# Tuning an antibody Fv against a TusA family sulfurtransferase

The target is a TusA family sulfurtransferase from Candidatus Acidulodesulfobacterales. Its site consists mostly of strands and loops, mixing charged side chains with nonpolar patches. All structures and outcomes here are computational predictions, judged at the interface rather than measured.

Target sequence: MAEEKDLENEKPDEILDVVGEVCPNTELMAEKKLSKMKVGQVLEVYTDHEAAIENSFPSMLNKLKYPYYVIKTGPRKYTLKIRKTS

Starting Fv: VH: EVQLVESGGGLVKPGGSLRLSCAASGFTFSSSEINWVRQAPGKGLEWVGRIGSKSSGSPTDYAAPVKGRFTISRDDSKNTLYLQMNSLKSEDTAVYYCTTLLYDTDELRPVDYWGQGTLVTVSS VL: QSVLTQPPSVSGAPGQRVTISCTGSSSNIEAYDVVYWYQQLPGTAPKLIIYGDNRRLSGVPDRFSASKSGPSASLAITGLQAEDEADYYCQSYDKSLDDEMVFGTGTKVTVL

A model of the two together, with the target as the first chain:
């Protein structure tokens, strides 16, 4: 809860632009990026795909047990902050 | 290098039509949302409309003053955005910009890009 | 028709702090997580400088800061410099207008 809120303003260590991608590429590309990152690092993901934000990313990140925070920066504009914890 | 270049502006009489182009290069055009923004001489910024990514079905949205008169389209094979303006009014006189927001992996930050603008003058 | 209200002008001496208010409503600024701020130098296209809670774009010094509270947002410039003299616009979206983009009325910053 508080840790997830802290992600909102935390500088990312890596970014991933998946604007224009649809499921499953959105979350698969993010999972691949996270697998190469170090524990404790923050990934910032950009997407315009609402289904990924509502379903695919939560499903993947909850299974990995990675905290995350979603910022809606406009219509069809989402920024997803993820902390790699393991 | 990312570039946006508007063209097609000019002088037109009220009730006339004009088509603006926004030629894009240096990024994946089909994956981007692109906006038209106008600015009347000596005035503030006014949003005209937008078109979303191809994967989102290229949805279009328009500001109320232009709905039904203006149409935004994209030709992904030419990396070009169009603004078809019909039933032009003197209130449509402005510099028209296309603009997009992209993401720079080296800076780890978004970067906005604007064209130079093209002037549309609606006058009898 | 939705519009975000800004003061027409603000001014300050070099080194001072100026703030620019941006007043919206429950259907725009309050309904979205972020507000965008643009700088427009004379004779040029606008440039996005900061959005959300101090998310500065590349090349923007940290003397520029931004915040929002409820239906309002604020841009602050500390250590005011001559090159900061420009027009500044806030920008949000409006849910009551099917998420159309809305700009502020604009503020001219003058360095005395």
């Amino acid at each position: 809860m508080a840790e997830e809120k802290d992600l909102e303003n935390e500088k990312p260590d890596e970014i991933l632009d998946v604007v224009g991608e649809v499921c499953p590429n959105t979350e698969l590309m993010a999972e691949k990026k996270l697998s190469k990152m170090k524990v404790g690092q923050v990934l910032e993901v950009y997407t315009d795909h609402e289904a990924a934000i509502e379903n695919s990313f939560p499903s993947m990140l909850n299974k990995l047990k990675y905290p995350y925070y979603v910022i809606k920066t406009g219509p069809r504009k989402y920024t997803l902050k993820i902390r790699k914890t393991s | 290098e990312v570039q946006l270049v508007e063209s097609g502006g000019g002088l037109v009489k009220p009730g006339g039509s004009l088509r603006l182009s926004c030629a894009a290069s240096g990024f994946t055009f089909s994956s981007s949302e692109i906006n038209w923004v106008r600015q009347a001489p000596g005035k503030g910024l006014e949003w005209v409309g937008r078109i979303g990514s191809k994967s989102s079905g290229s949805p279009t949205d328009y500001a109320a003053p232009v709905k039904g008169r203006f149409t935004i389209s994209r030709d992904d094979s030419k990396n070009t955005l169009y603004l078809q303006m019909n039933s032009l009014k003197s209130e449509d006189t402005a510099v028209y910009y296309c603009t997009t927001l992209l993401y720079d992996t080296d800076e780890l930050r978004p970067v906005d890009y604007w064209g130079q603008g093209t002037l549309v003058t609606v006058s009898s | 028709q939705s519009v975000l209200t800004q003061p027409p002008s603000v001014s300050g001496a070099p080194g001072q702090r100026v703030t620019i208010s941006c007043t919206g409503s429950s259907s725009n600024i309050e309904a979205y997580d972020v507000v965008y701020w643009y700088q427009q130098l004379p004779g040029t296209a606008p440039k996005l400088i900061i959005y959300g809670d101090n998310r500065r774009l590349s090349g923007v010094p940290d003397r520029f800061s931004a915040s929002k509270s409820g239906p309002s947002a604020s841009l602050a410039i500390t250590g005011l410099q001559a090159e900061d003299e420009a027009d500044y616009y806030c920008q949000s979206y409006d849910k009551s207008l099917d998420d159309e983009m809305v700009f502020g009325t604009g503020t001219k910053v003058t360095v005395l």

HC and LC mark the antibody's heavy and light chains; unmarked residues in contacts belong to the target. Numbering is sequential along each chain, with no antibody scheme applied. Each variant is built on and compared with the incumbent, the best design so far.

## 1. HC 104, 109; LC 36, 53

This variant combines HC D to E at position 104 and R to Y at 109 with LC Y to L at 36 and D to R at 53. It scores far below the starting design.

No reliable pose emerges. LC Y36 originally hydrogen-bonds to the T73 backbone, which leucine's side chain cannot do, and LC D53 bonds to N9. Either loss could matter.

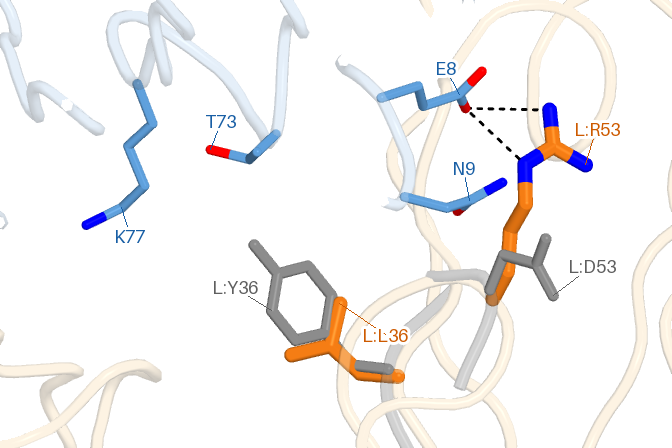
LC D53R and Y36L near E8, N9, T73 and K77, with old side chains gray, new ones orange and target residues blue. These views use one predicted model apiece and draw its polar contacts as dashes; the description keeps to bonds found in a majority of the models.

## 2. LC 100

Computed binding goes up with LC E to A at position 100, giving a new incumbent.

Neither side chain at this CDR-L3 position touches the target consistently. Shedding negative charge near an acidic site might help, but contacts do not explain the gain.

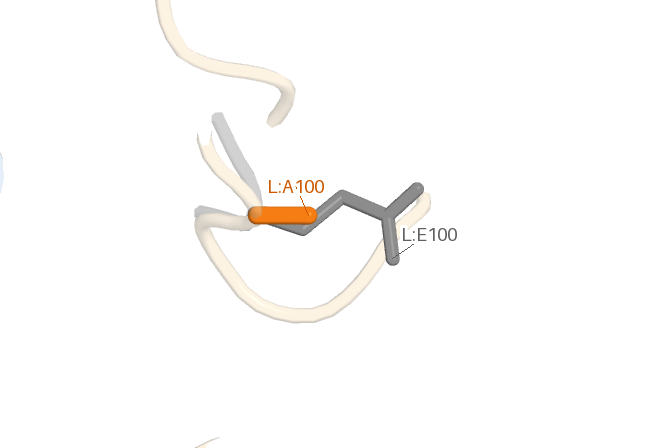
LC E100A, with no target residue close enough to show.

## 3. HC 103

HC Y to R at position 103 makes a poorer predicted binder.

This CDR-H3 tyrosine lies against D17, V19 and Y46; arginine keeps only Y46, forming no salt bridge with D17. HC S56 also loses D48, HC T105 loses I15 and HC L108 loses E14. A flat ring probably seats this region better than a flexible, charged chain.

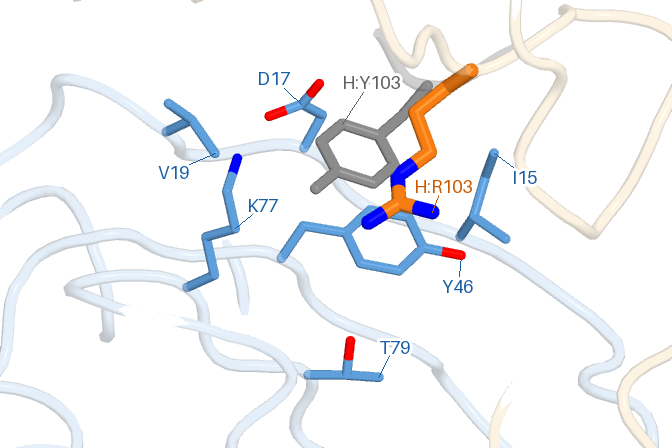
HC Y103R beside D17, V19 and Y46.

## 4. HC 101, 104; LC 33, 93

HC L to E at position 101 and D to W at 104 join LC D to Y at 33 and Y to R at 93. Predicted binding falls sharply.

The complex cannot be placed confidently. In the incumbent, LC D33 bonds to the K72 backbone and LC Y93 covers G74 and P75. Changing both may unsettle the light chain's footing.

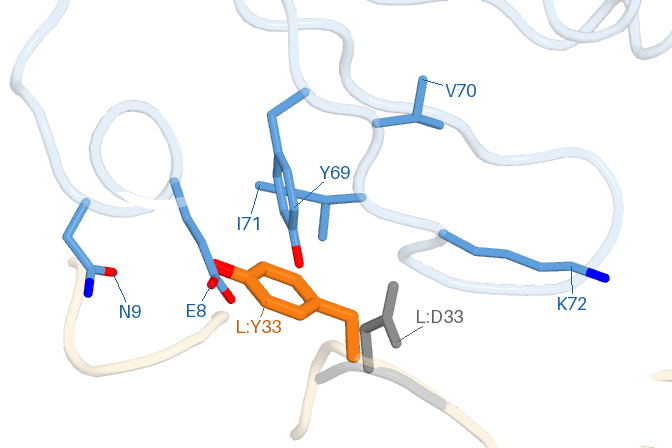
LC D33Y near I71 and K72, overlaid on the incumbent's pose.

## 5. HC 110

HC P to A at position 110 is predicted to be advantageous and is carried forward.

The CDR-H3 proline only grazes Y46, and alanine makes no lasting contact. Meanwhile, HC P59 settles against R76. Releasing proline's backbone constraint may let the loops fit better.

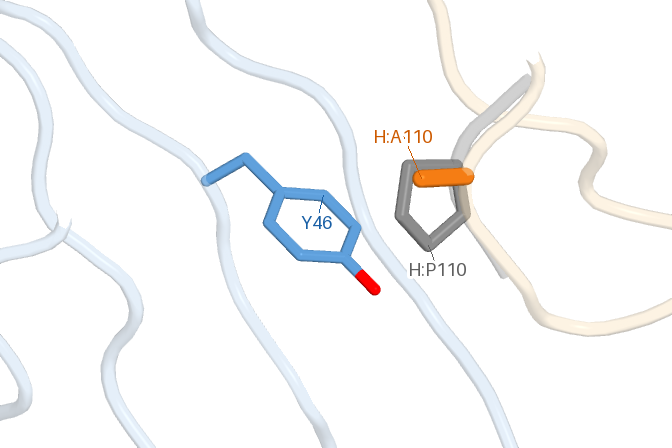
HC P110A near Y46.

## 6. HC 33; LC 34, 55, 93

Next come HC E to L at position 33 and LC V to I at 34, R to D at 55 and Y to F at 93. The variant scores far below the incumbent.

The Fv docks differently. LC 34 leaves T73 for N25, L28 and M29, while LC 93 moves to V22. LC R55 had paired with E44; aspartate pairs with K32 instead. Charge reversal may contribute to the move, though it is not tested alone.

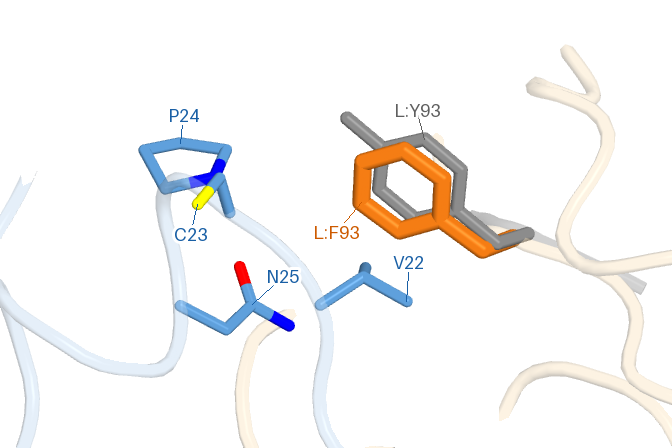
LC Y93F near V22, C23, P24 and N25, with the old binder overlaid on the new pose.

## 7. HC 31, 111; LC 33, 101

HC S to N at position 31 and V to K at 111 accompany LC D to N at 33 and M to A at 101. The result is a better predicted binder, and all four substitutions enter the incumbent.

In CDR-H1, HC N31 rests on G20, which serine only brushed. LC N33 keeps a hydrogen bond to the K72 backbone but gives up I71. HC 111 and LC 101 still lack steady contacts. Elsewhere, HC E33 gains a salt bridge with K77 and LC R55 loses its bond to E8. No single substitution can take the credit.

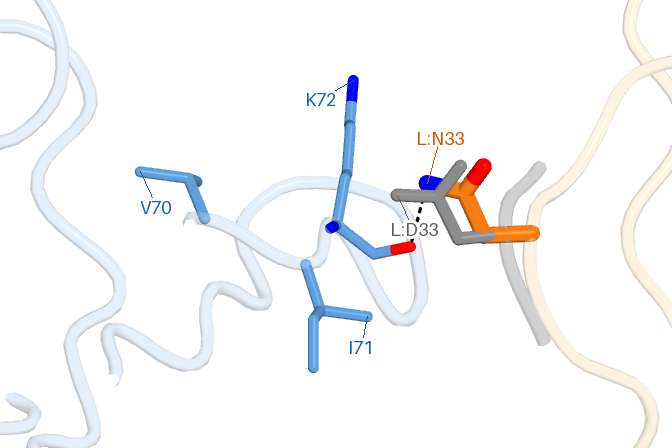
LC D33N beside V70, I71 and K72.

## 8. HC 59, 103, 104; LC 51

Computed binding goes down steeply with HC P to D at position 59, Y to R at 103 and D to Y at 104, plus LC Y to K at 51.

No dependable pose is found. Arginine at HC 103 is already unfavorable alone, and replacing HC P59 may also disturb packing on R76.

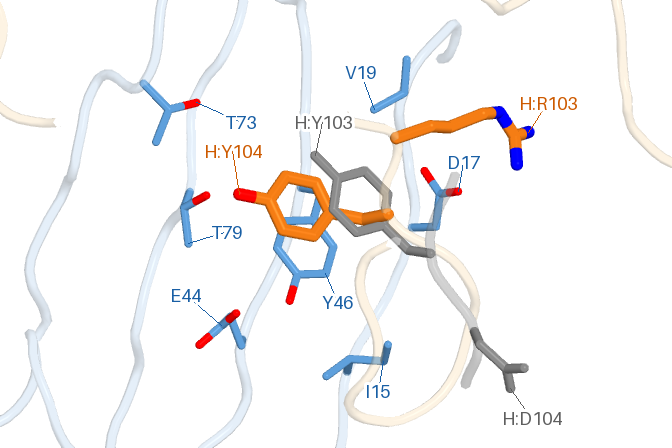
HC D104Y and Y103R near I15, D17 and Y46, overlaid on the incumbent's pose.

## 9. HC 103, 105, 108; LC 93

HC Y to E at position 103, T to Y at 105 and L to E at 108, with LC Y to N at 93, are predicted to be highly damaging.

The pose is uncertain. HC Y103 and L108 normally pack against a stretch containing D13, E14 and D17, where glutamates would plausibly be repelled.

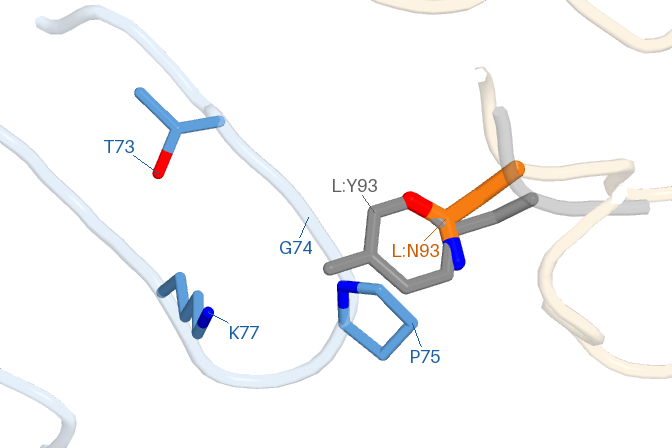
LC Y93N near T73, G74, P75 and K77.

## 10. HC 107

HC E to G at position 107 is predicted to diminish binding.

Neither residue holds a target contact, so the cause is unclear. Glycine may make CDR-H3 too flexible.

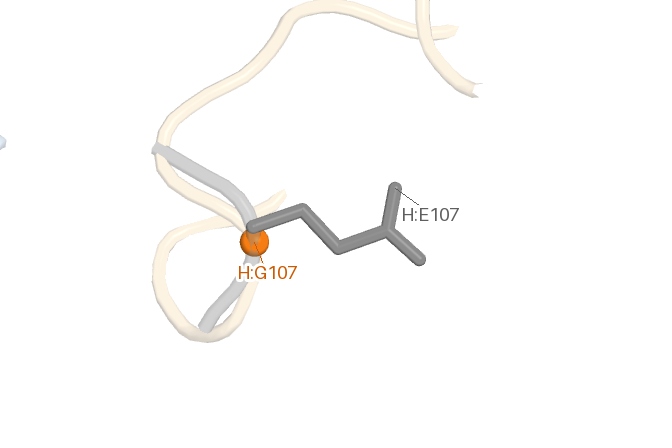
HC E107G, with no target residue within drawing range.

## 11. HC 105, 108; LC 34, 93

Combining HC T to A at position 105 and L to Y at 108 with LC V to I at 34 and Y to R at 93 yields a much poorer predicted binder.

Docking is unreliable. All four original residues pack against the target: the HC pair on I15, LC V34 on T73 and LC Y93 on G74 and P75. Resizing them together probably spoils the fit.

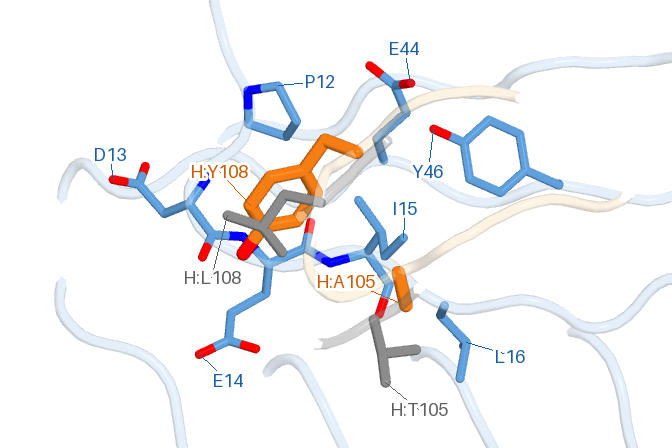
HC L108Y and T105A near D13, E14 and I15, overlaid on the incumbent's pose.

## 12. HC 110

HC A to P at position 110 scores below the incumbent.

Proline again skims Y46 and LC R55 regains E8, but HC R109 now approaches the like-charged K11. Together with variant 5, this supports alanine here, perhaps through its effect on loop shape.

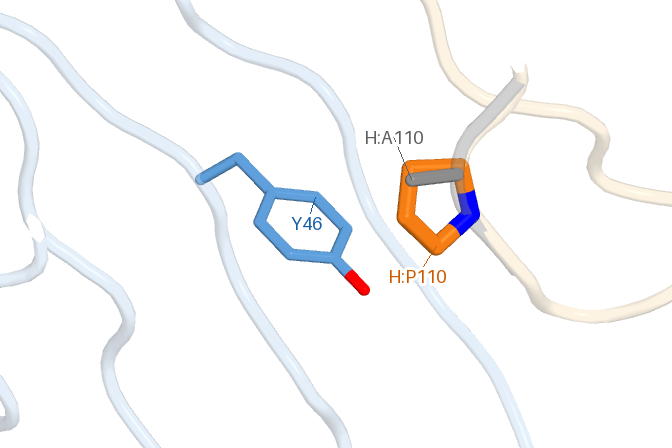
HC A110P near Y46.

## 13. HC 31, 108; LC 36, 93

This variant takes HC N to Y at position 31, HC L to Y at 108, and LC Y to F at both 36 and 93. Computed binding drops markedly.

HC Y31 adds a hydrogen bond to E21, and LC F93 keeps G74 and P75. However, HC Y108 trades D13 and E14 for K11 and P12, and LC F36 lacks the hydroxyl that bonds to the T73 backbone. These changes may outweigh the gains, which include a salt bridge from HC E33 to R76.

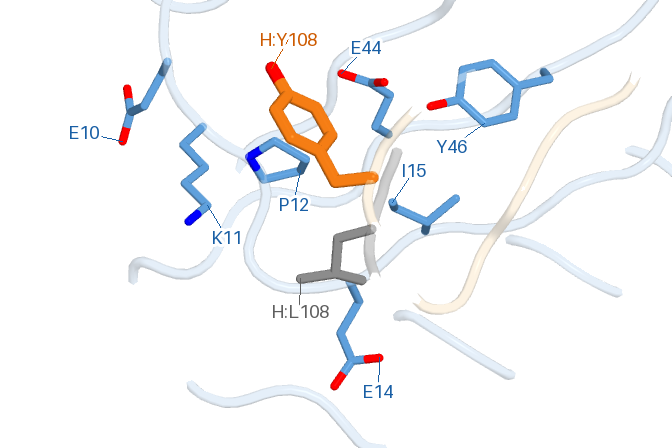
HC L108Y near K11, P12, E14 and I15.

## 14. HC 34

HC I to M at position 34 is predicted to be tolerated but scores about the same, so the incumbent stays.

Neither hydrophobic side chain engages the target from this CDR-H1 position. HC S56 loses its bond to D48 with little apparent cost.

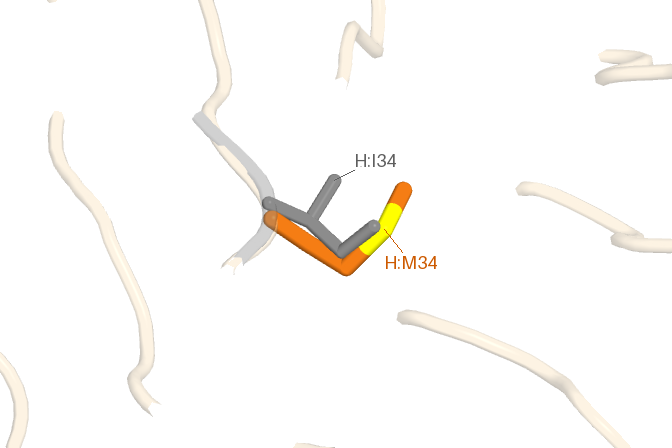
HC I34M, with no target residue near enough to appear.

## 15. HC 103

With HC Y to D at position 103, computed binding goes down drastically.

Aspartate still touches Y46 but places negative charge beside D17, where the ring had packed. HC N31 and S55 lose G20, and HC E33 switches from K77 to R76. Repulsion likely compounds the loss of the ring.

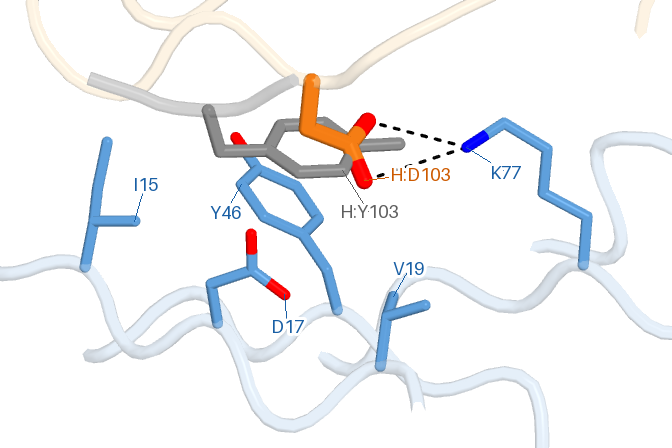
HC Y103D beside D17, V19 and Y46.

## 16. HC 103; LC 36, 54, 55

HC Y to N at position 103 comes with LC Y to H at 36, N to Q at 54 and R to H at 55. The combination scores far below the incumbent.

HC N103 hydrogen-bonds to D17 and LC H36 retains the T73 bond, while LC 54 stays out of contact. But LC H55 loses arginine's salt bridge with E44, and LC N33 releases K72. Polar bonds alone may not replace the ring and the ion pair.

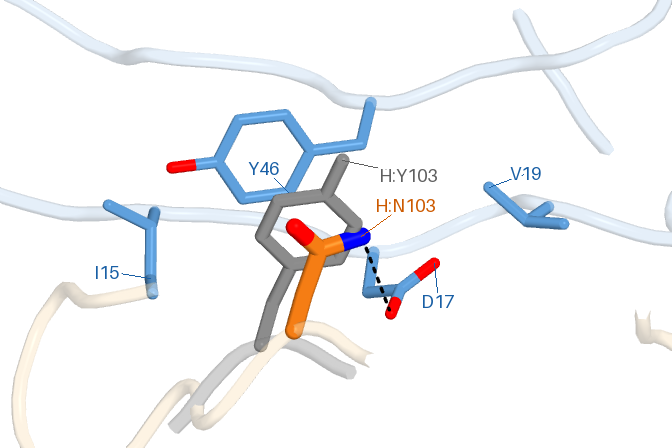
HC Y103N near D17, V19 and Y46.

## The resulting design

Variant 7 is best overall, a far better predicted binder than the start, with a confidently modelled interface. It carries HC N31, A110 and K111 and LC N33, A100 and A101.

Final Fv: VH: EVQLVESGGGLVKPGGSLRLSCAASGFTFSNSEINWVRQAPGKGLEWVGRIGSKSSGSPTDYAAPVKGRFTISRDDSKNTLYLQMNSLKSEDTAVYYCTTLLYDTDELRAKDYWGQGTLVTVSS VL: QSVLTQPPSVSGAPGQRVTISCTGSSSNIEAYNVVYWYQQLPGTAPKLIIYGDNRRLSGVPDRFSASKSGPSASLAITGLQAEDEADYYCQSYDKSLDDAAVFGTGTKVTVL

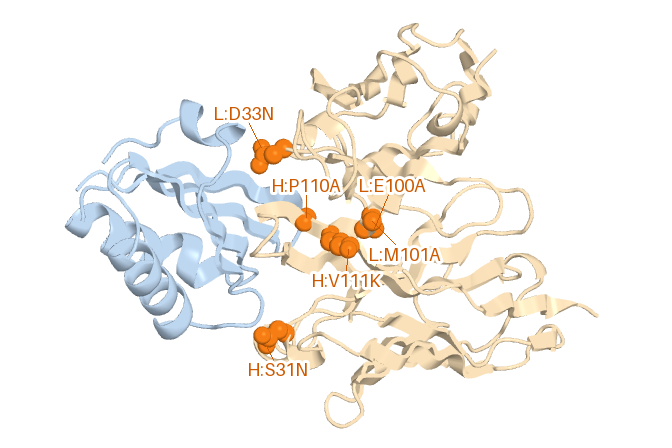
The final complex, with target pale blue, binder pale orange and substituted side chains as orange spheres.

## What this target wants

The predictions favor tyrosine at HC 103, against D17 and Y46, with compact HC T105 and nonpolar HC L108 on I15. Small polar side chains suit the adjoining loops: HC N31 and S55 at G20, and HC S53 and S56 at D48.

Along K72 to P75, the preferred model has hydrogen bonding from LC N33 and Y36 and packing from LC V34 and Y93. Complementary charges link HC D61 to R76, HC E33 to K77 and LC R55 to E44. Most of these roles are inferred from the structures rather than from isolated substitutions.

Just outside the contacts, the predictions favor alanine at LC 100 and HC 110. They argue against arginine and especially aspartate at HC 103, glycine at HC 107, proline at HC 110, and replacing several packing residues at once.